Researcher: How does an antibody grip a surface where greasy side chains lie among charged ones? Our site, on a DUF3106 domain-containing protein from Alteromonadales, mixes methionines and aromatic rings with acids and bases.

The target sequence is: MKIRFAFLSLFIVVRGAVAASELGPPEGVSEEDWKAYLNLKKDRKAMLKKRFENELRIAPPLPPWKKHPDHQSGSMFWRMGVGEEYLTDYFSVYLKYASDDELKAYKLKYPAPRGWQDWYKEN

The starting antibody Fv is: VH: QVQLKQSGPGLVQPGGSLSITCTVSGFSLAFYRIHWVRQSPGKGLEWLGVIRDENIKFYNTPFTSRLSINKDNSKSQVFFKMNSLQSNDTAIYYCARSDSFRGYYFAYWGQGTLVTVSA VL: DIQMTQSPVILSVSPGERVSFSCRASQSVSNYLHWYQQRTNGSPRLLIKYATTLQSGIPSRFSGSGSGTDFTLSINSVESEDIADYYCQQSYYSPLTFGAGTKLELK

In silico complex, binder last:
């Protein structure tokens, strides 16, 4: 649980939080397409959260530099295909949902090399 | 309900340029990625590139110097342009949609645009 | 680039027979392998995604198997509407690459 994000969100949103579903669709997007997208996004978020709870918490993913050491950060490998999926659906998910203690232990076990240190930025 | 409709044609002289418009419906380009794939007798099905939902583009290496993919989300249109065509660029050109969540399989295809580069 | 090799080039079978299509990758693509059907004058039609998952709306006579480098598409009882070219495609590495295809003919 990251209290910093809760306080930051409350402090920045002066008039209160407005869920993305309460905002109208972006320009050029029909209401039906927008609603379908929001439902898809909700279902995906739920799926990723279940992946963390049922899989990644129990067996934390190797970081990208261990899982695919032959591919430098910023290379095309990470921007499409299996590399992109690993970053977005595994590594980022663990970093997002792990507790502060779990994340601290993870970062000690897997120090970020040059090119990956921004993924560990603590603000 | 998802549809991708491509402009034709058709006939290009050697050294000329190709422009194809892919007009989509039943989904928003703000949330989905559009790829271009061509099919030729010499090389079969060949992935050319992608324009991502966040407007970032990736091109297959042999085409980087002569391929440009752009889009206009408000018009539901993707624009494919390729320069310096030669006879071996004769092919059917397809636009295809992948999932916004990085599924790189193509459940939805345009009807294809036959492009002939005259000898 | 990962080369996808399909064999045989042509399959000739009688209606009702079981048929299998082979696809081999030059290096492992895990299960990031997809199968397409293309009828004459048609666009590719997705049949199987992630090696084994049947796409919605595709008849259950189609199935896929394999992982790593060796993959198989099967039709357990061929119908006349299955006359087409069949392609595999990997999505493990950029660039995305396709096999050269296998043509299915009926005797």
């Amino acid at each position: 649980m990251k209290i910093r994000f809760a306080f930051l969100s409350l402090f920045i949103v002066v008039r209160g939080a407005v869920a993305a579903s309460e905002l109208g669709p972006p320009e050029g997007v029909s209401e039906e397409d927008w609603k379908a997208y929001l439902n898809l996004k909700k279902d995906r978020k739920a799926m990723l959260k279940k992946r963390f709870e049922n899989e990644l918490r129990i067996a934390p993913p190797l970081p990208p530099w261990k899982k695919h050491p032959d591919h430098q950060s910023g290379s095309m490998f990470w921007r499409m295909g299996v590399g992109e999926e690993y970053l977005t659906d595994y590594f980022s998910v663990y970093l997002k949902y792990a507790s502060d203690d779990e994340l601290k232990a993870y970062k000690l076990k897997y120090p970020a090399p040059r090119g990956w240190q921004d993924w560990y930025k603590e603000n | 309900q998802v549809q991708l409709k491509q402009s034709g044609p058709g006939l290009v002289q050697p050294g000329g340029s190709l422009s194809i418009t892919c007009t989509v419906s039943g989904f928003s380009l703000a949330f989905y990625r559009i790829h271009w794939v061509r099919q030729s007798p010499g090389k079969g099905l060949e992935w050319l590139g992608v324009i991502r939902d966040e407007n970032i583009k990736f091109y297959n290496t042999p085409f980087t110097s002569r391929l440009s993919i752009n889009k206009d989300n408000s018009k539901s249109q993707v624009f494919f342009k390729m320069n310096s065509l030669q006879s071996n660029d004769t092919a059917i050109y397809y636009c295809a949609r992948s999932d916004s969540f990085r599924g790189y399989y193509f459940a939805y295809w345009g009807q294809g645009t036959l492009v002939t580069v005259s000898a | 680039d990962i080369q996808m090799t399909q064999s045989p080039v042509i399959l000739s079978v009688s209606p009702g027979e079981r048929v299998s299509f082979s696809c081999r990758a030059s290096q492992s693509v895990s299960n990031y392998l997809h199968w397409y059907q293309q009828r004459t004058n048609g666009s590719p039609r997705l049949l199987i995604k992630y090696a084994t998952t049947l796409q919605s709306g595709i008849p259950s006579r189609f199935s896929g198997s394999g992982s790593g480098t060796d993959f198989t598409l099967s039709i357990n009882s061929v119908e006349s509407e299955d006359i087409a070219d069949y392609y595999c495609q990997q999505s493990y590495y950029s660039p995305l690459t396709f096999g050269a295809g296998t043509k299915l003919e009926l005797k």

Numbering runs sequentially along each chain. I call antibody residues heavy or light, and all others are the target's.

Modeller: The structures are computed, and each change in binding is a model's judgement of that variant's interface, not a measurement.

Researcher: Take light p.Tyr32Arg. This CDR-L1 tyrosine lies against Val82 and Glu85, hydrogen-bonding to the latter.

Modeller: It is predicted to bind better and becomes the running best. Arginine gives up the packing but forms a salt bridge with Glu85. Pairing that acid with a full positive charge probably outweighs the ring's contribution.

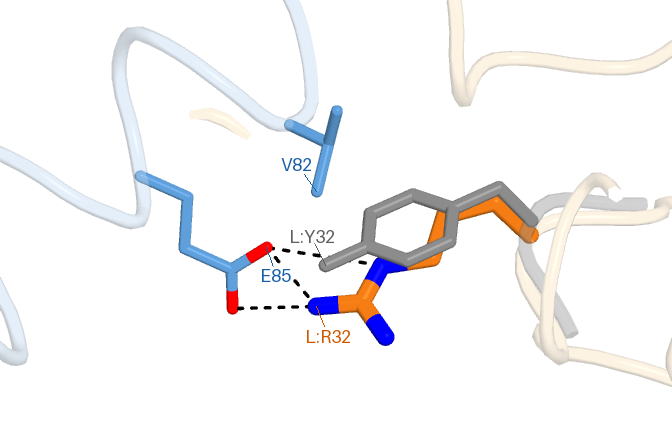
Light p.Tyr32Arg beside Val82 and Glu85, with the old side chain gray, the new one orange and target residues blue. Only one of the repeated predictions is pictured each time, with dashes for its possible hydrogen bonds; a bond that most other predictions lack is treated as absent in the text.

Researcher: What about light p.Leu96Tyr, in CDR-L3? The leucine touches Met80.

Modeller: That is a large predicted loss, so leucine stays. No reliable pose emerges, but the space beside Met80 may be too tight for a ring with a polar tip.

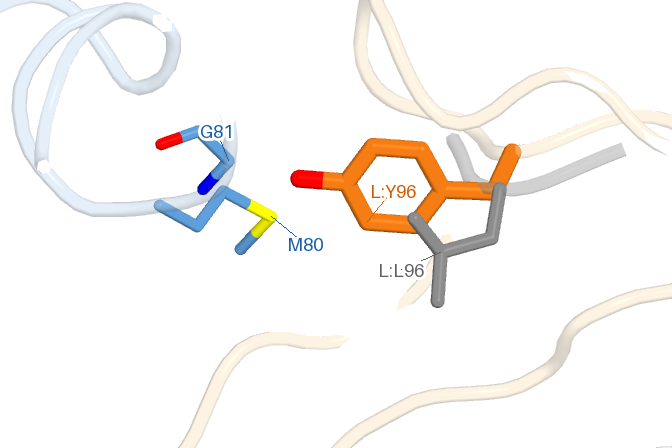
Light p.Leu96Tyr with Met80 and Gly81.

Researcher: And heavy p.Ser28Ala/p.Glu54Gly? The CDR-H1 serine touches Asp33, while the CDR-H2 glutamate has no lasting target contact.

Modeller: The prediction is essentially level, and the running best stands. Heavy Ala28 rests on Val29, and heavy Gly54 makes no steady contact. One small contact seems to replace another.

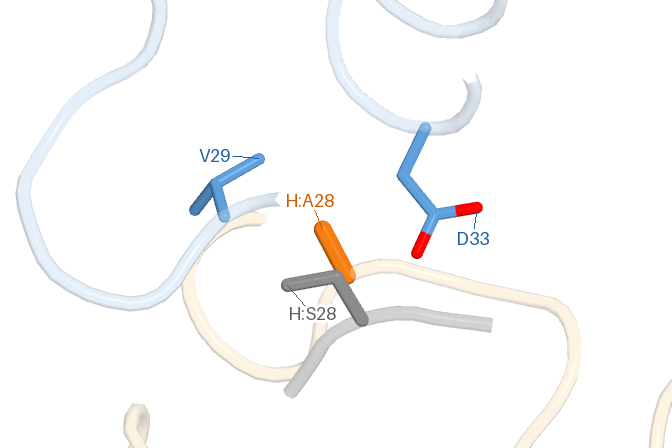
Heavy p.Ser28Ala with Val29 and Asp33.

Researcher: How does heavy p.Phe101Ser fare? That CDR-H3 ring leans on Leu40 and Arg44.

Modeller: It comes out far behind in the prediction and is dropped. The model cannot place the antibody confidently. Serine is presumably too small and polar to cover the leucine and the arginine's hydrocarbon stem.

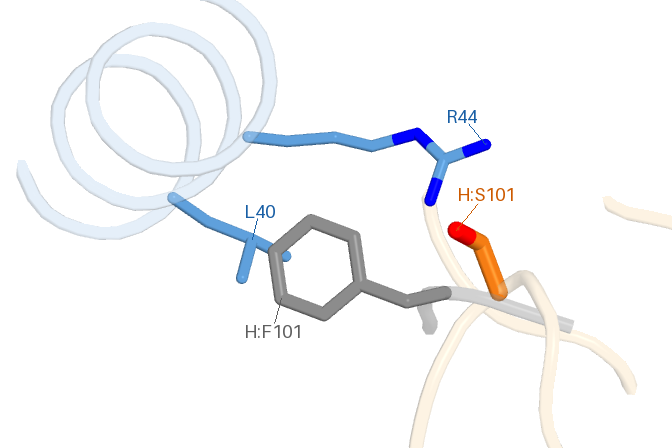
Heavy p.Phe101Ser with Leu40 and Arg44.

Researcher: Consider heavy p.Phe31Leu/p.Ser100Leu. The CDR-H1 phenylalanine meets Val29, Trp34 and Tyr37, and the CDR-H3 serine grazes Leu40.

Modeller: This candidate is a better predicted binder, and both substitutions carry forward. Heavy Leu31 keeps the ring's partners and adds Asp33, while heavy Leu100 settles against Tyr37. Heavy Ser28 now touches Val29 and hydrogen-bonds to Asp33. The hydrophobic patch may be better covered, though neither leucine can take the credit alone.

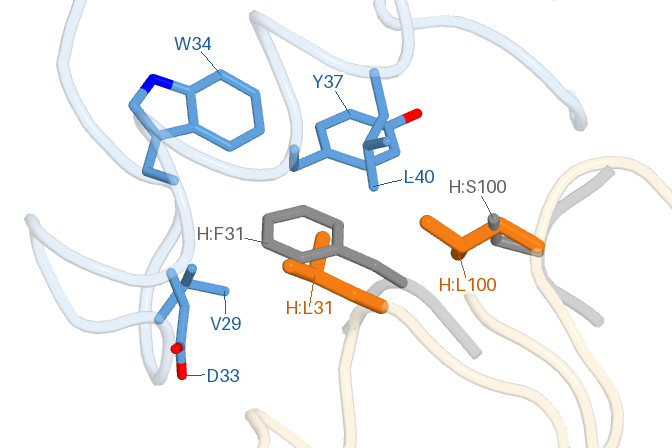
Heavy p.Phe31Leu/p.Ser100Leu with Val29, Asp33, Trp34, Tyr37 and Leu40.

Researcher: What happens with light p.Ser91Gly? This CDR-L3 serine only brushes Gly81.

Modeller: It is inferior by the score, so serine remains. Glycine brushes Gly81 too. Light Tyr93 picks up Val82, but heavy Tyr104 stops packing against Glu84. The local contact explains little; perhaps glycine loosens the loop.

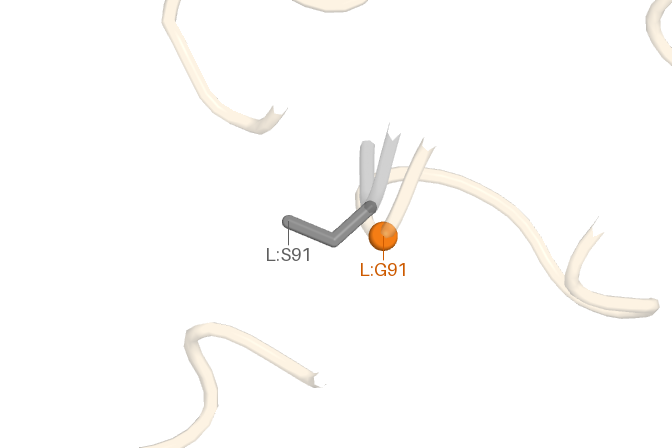
Light p.Ser91Gly, with no target residue near enough to be drawn.

Researcher: And heavy p.Phe58Lys/p.Phe101Tyr? The first ring, in CDR-H2, lies on Met76 and Arg79, the second on Leu40 and Arg44.

Modeller: The pair is predicted to bind much worse and is set aside. Heavy Lys58 touches Met76 and Met80, and heavy Tyr101 adds Tyr37 and Lys41 to the old partners. Again light Tyr93 gains Val82 and heavy Tyr104 loses its Glu84 packing. A positive charge among methionines and near Arg79 could be costly, but the new hydroxyl cannot be cleared of blame.

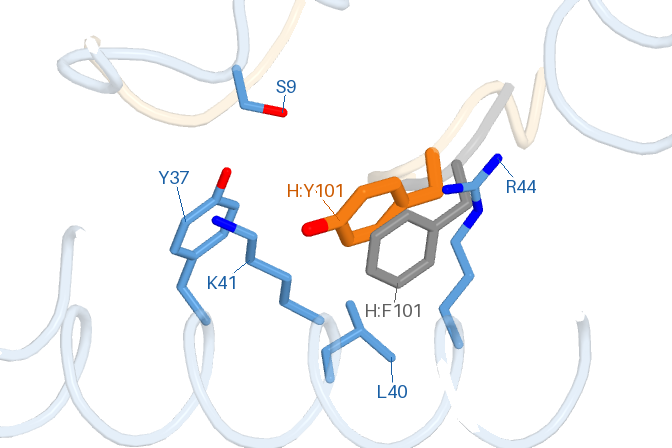
Heavy p.Phe101Tyr with Tyr37, Leu40, Lys41 and Arg44.

Researcher: Take light p.Tyr92His/p.Ser94Lys, both in CDR-L3. The tyrosine contacts Val82, with a hydrogen bond between their backbones, and the serine sits against Met80.

Modeller: The predicted loss is large, and neither is kept. Histidine preserves both Val82 interactions, whereas lysine hardly reaches Met76 and Met80. Light Tyr93 moves from Phe77 to Val82, and heavy Tyr104's packing on Glu84 goes. Charge beside the methionines is again a suspect, though it is not isolated.

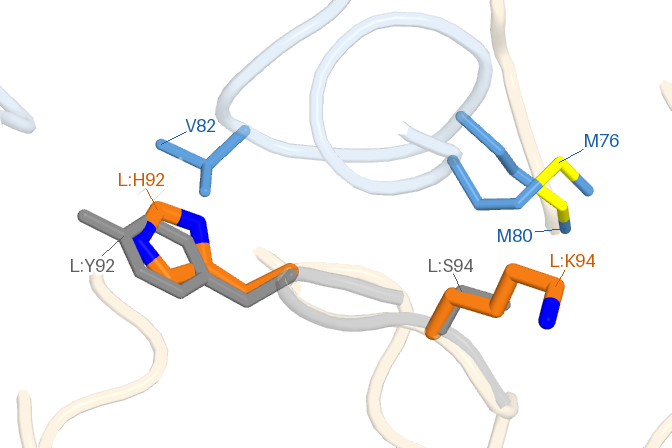
Light p.Tyr92His/p.Ser94Lys with Met76, Met80 and Val82.

Researcher: What of heavy p.Ser28Ala/p.Leu31Phe/p.Arg102Gly with light p.Arg32Tyr? Heavy Ser28 hydrogen-bonds to Asp33, heavy Leu31 covers the Trp34 patch, and light Arg32 pairs with Glu85. Heavy Arg102, in CDR-H3, sits near Arg44, touches Glu84, hydrogen-bonds to Thr88 and pairs with Asp89.

Modeller: This is a poorer predicted binder, leaving the running best unchanged. Alanine holds only Val29, and phenylalanine trades Asp33 for Pro26. Glycine scarcely meets Glu84, and tyrosine regains its starting contacts. Heavy Arg52 gains a salt bridge to Glu84 and heavy Leu100 reaches Leu40, but these apparently cannot offset the lost polar interactions.

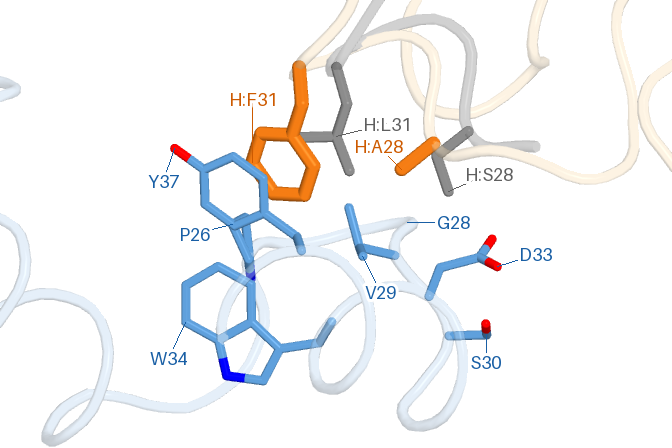
Heavy p.Ser28Ala/p.Leu31Phe with Pro26, Val29, Asp33, Trp34 and Tyr37.

Researcher: And heavy p.Arg52Met/p.Tyr104Leu? The CDR-H2 arginine skims Leu10, Arg79 and Glu84. The CDR-H3 tyrosine rests on Met80 and Glu84 and hydrogen-bonds to that acid.

Modeller: It falls behind in the prediction and is discarded. Both new side chains touch Met80, and heavy Phe101 gains Tyr37. Leucine cannot hydrogen-bond to Glu84, a plausible cost, although the arginine's removal may contribute.

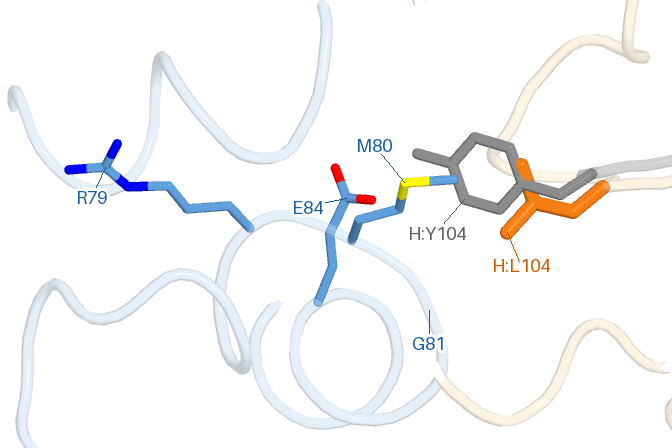
Heavy p.Tyr104Leu with Arg79, Met80, Gly81 and Glu84.

Researcher: How about heavy p.Leu31Asn/p.Tyr104Arg? The leucine contacts Val29, Asp33, Trp34 and Tyr37, and the tyrosine spans Met80 and Glu84.

Modeller: It is far inferior by the score, so both old residues stay. There is no trustworthy pose to read. Each substitution brings a more polar group to a hydrophobic surface, and either could be responsible.

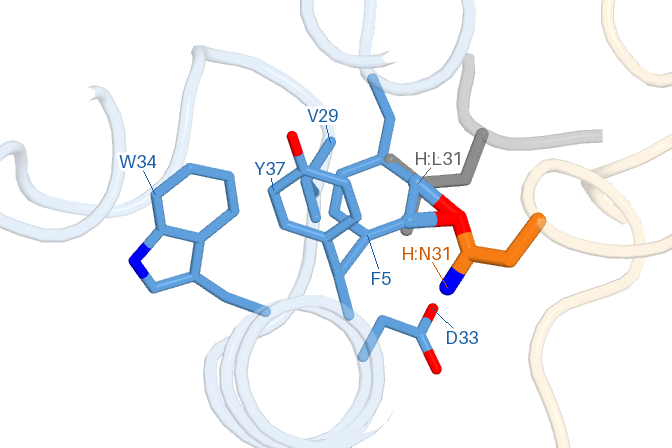
Heavy p.Leu31Asn with Val29, Asp33, Trp34 and Tyr37.

Researcher: Consider heavy p.Arg33Tyr, in CDR-H1. The arginine forms a salt bridge with Glu84.

Modeller: Predicted binding is about the same, and the running best keeps its arginine. Tyrosine finds no stable partner, but heavy Arg52 takes over the salt bridge, suggesting that a neighbour can supply the charge.

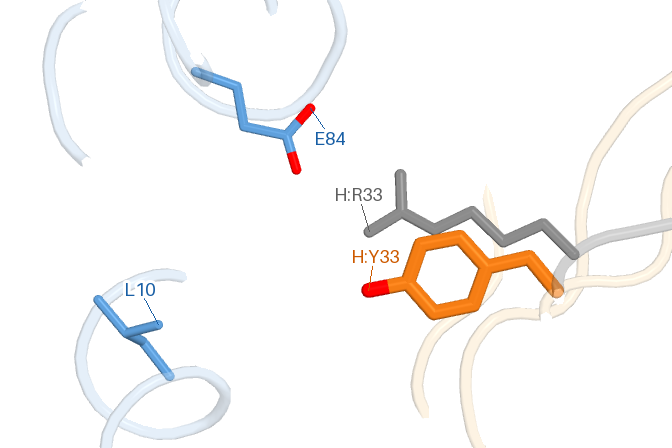
Heavy p.Arg33Tyr with Leu10 and Glu84.

Researcher: What about heavy p.Arg52Trp/p.Ile56Asp/p.Asp99Glu/p.Gly103Asn, across CDR-H2 and CDR-H3? The arginine skims Leu10, Arg79 and Glu84, and the others have no steady target contact.

Modeller: This is a predicted gain, and the whole set joins the running best. Of the new residues, only heavy Asp56 even grazes the target, at Arg79. However, heavy Lys57 gains a backbone hydrogen bond to Arg79, and heavy Phe101 reaches Tyr37. Heavy Arg102 exchanges its bonds to Thr88 and Asp89 for a salt bridge with Glu84. The benefit looks indirect, perhaps through loop shape, and cannot be assigned to one substitution.

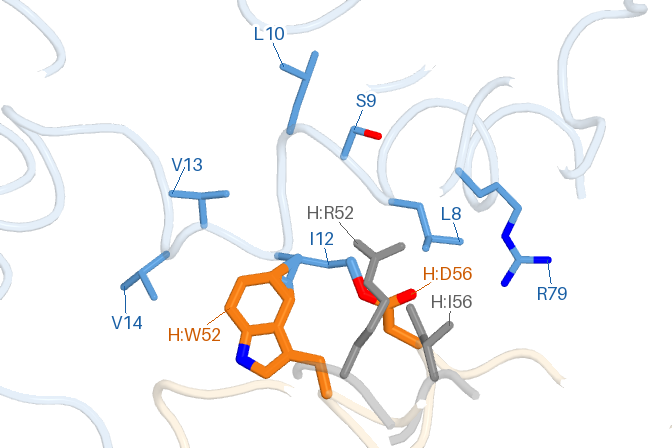
Heavy p.Arg52Trp/p.Ile56Asp with Arg79 and target residues from Leu8 to Val14.

Researcher: And heavy p.Ser28Thr/p.Tyr104Trp with light p.Tyr92Phe/p.Leu96Ile? Heavy Ser28 meets Val29 and Asp33, heavy Tyr104 meets Met80 and Glu84, light Tyr92 holds Val82, and light Leu96 touches Met80.

Modeller: It is predicted to bind far worse and is not adopted. The new residues keep their hydrogen bonds and much of their packing, but the pose shifts. Heavy Leu31 loses Trp34 and Tyr37, and heavy Lys57 loses Arg79. Heavy Trp47 reaches Met76, and salt bridges join heavy Asp56 to Arg79 and heavy Arg102 to Asp89. Together, these conservative changes may pull the antibody off the aromatic patch.

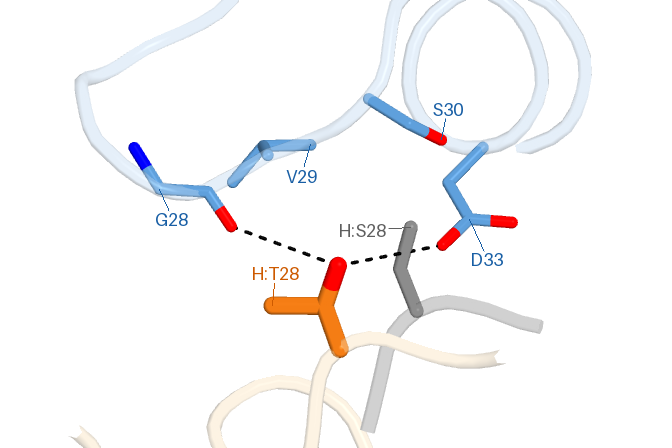
Heavy p.Ser28Thr with Gly28, Val29, Ser30 and Asp33.

Researcher: Which design is best overall?

Modeller: The one carrying light p.Tyr32Arg and heavy p.Phe31Leu/p.Arg52Trp/p.Ile56Asp/p.Asp99Glu/p.Ser100Leu/p.Gly103Asn. It is predicted to bind far better than the start, with a confidently modelled interface.

Its sequence is: VH: QVQLKQSGPGLVQPGGSLSITCTVSGFSLALYRIHWVRQSPGKGLEWLGVIWDENDKFYNTPFTSRLSINKDNSKSQVFFKMNSLQSNDTAIYYCARSELFRNYYFAYWGQGTLVTVSA VL: DIQMTQSPVILSVSPGERVSFSCRASQSVSNRLHWYQQRTNGSPRLLIKYATTLQSGIPSRFSGSGSGTDFTLSINSVESEDIADYYCQQSYYSPLTFGAGTKLELK

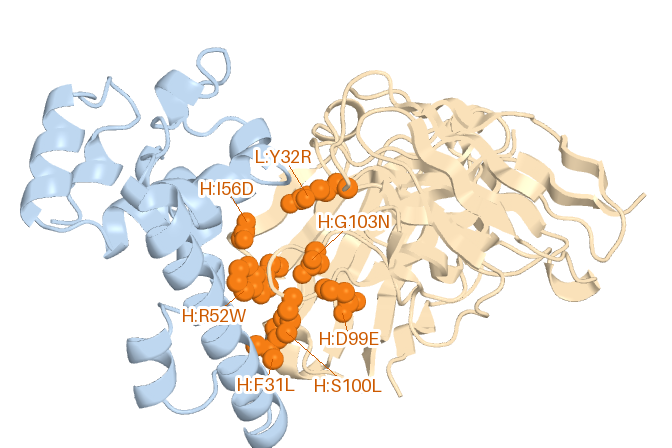
The final complex, with the target pale blue, the antibody pale orange and side chains that differ from the start as orange spheres.

Researcher: So what does this target want from a binder?

Modeller: The predictions favor hydrophobic cover with positive charge aimed at the acids. Heavy Leu31, Leu100 and Phe101 cover the stretch from Val29 to Arg44, and heavy Ser28 hydrogen-bonds to Asp33. Around Met80 they favor uncharged side chains: heavy Trp47 and Phe58, light Ser94 and Leu96. Light Tyr92 and Tyr93 supply rings beside Val82. Glu85 suits an arginine at light 32, while Glu84 takes heavy Arg33 and Arg102, plus heavy Tyr104, which both packs and hydrogen-bonds.

They disfavor serine at heavy 101, tyrosine at light 96 and glycine at light 91. Less certainly, since those substitutions come in groups, they argue against lysine beside the methionines, a polar residue at heavy 31 and replacing heavy Tyr104.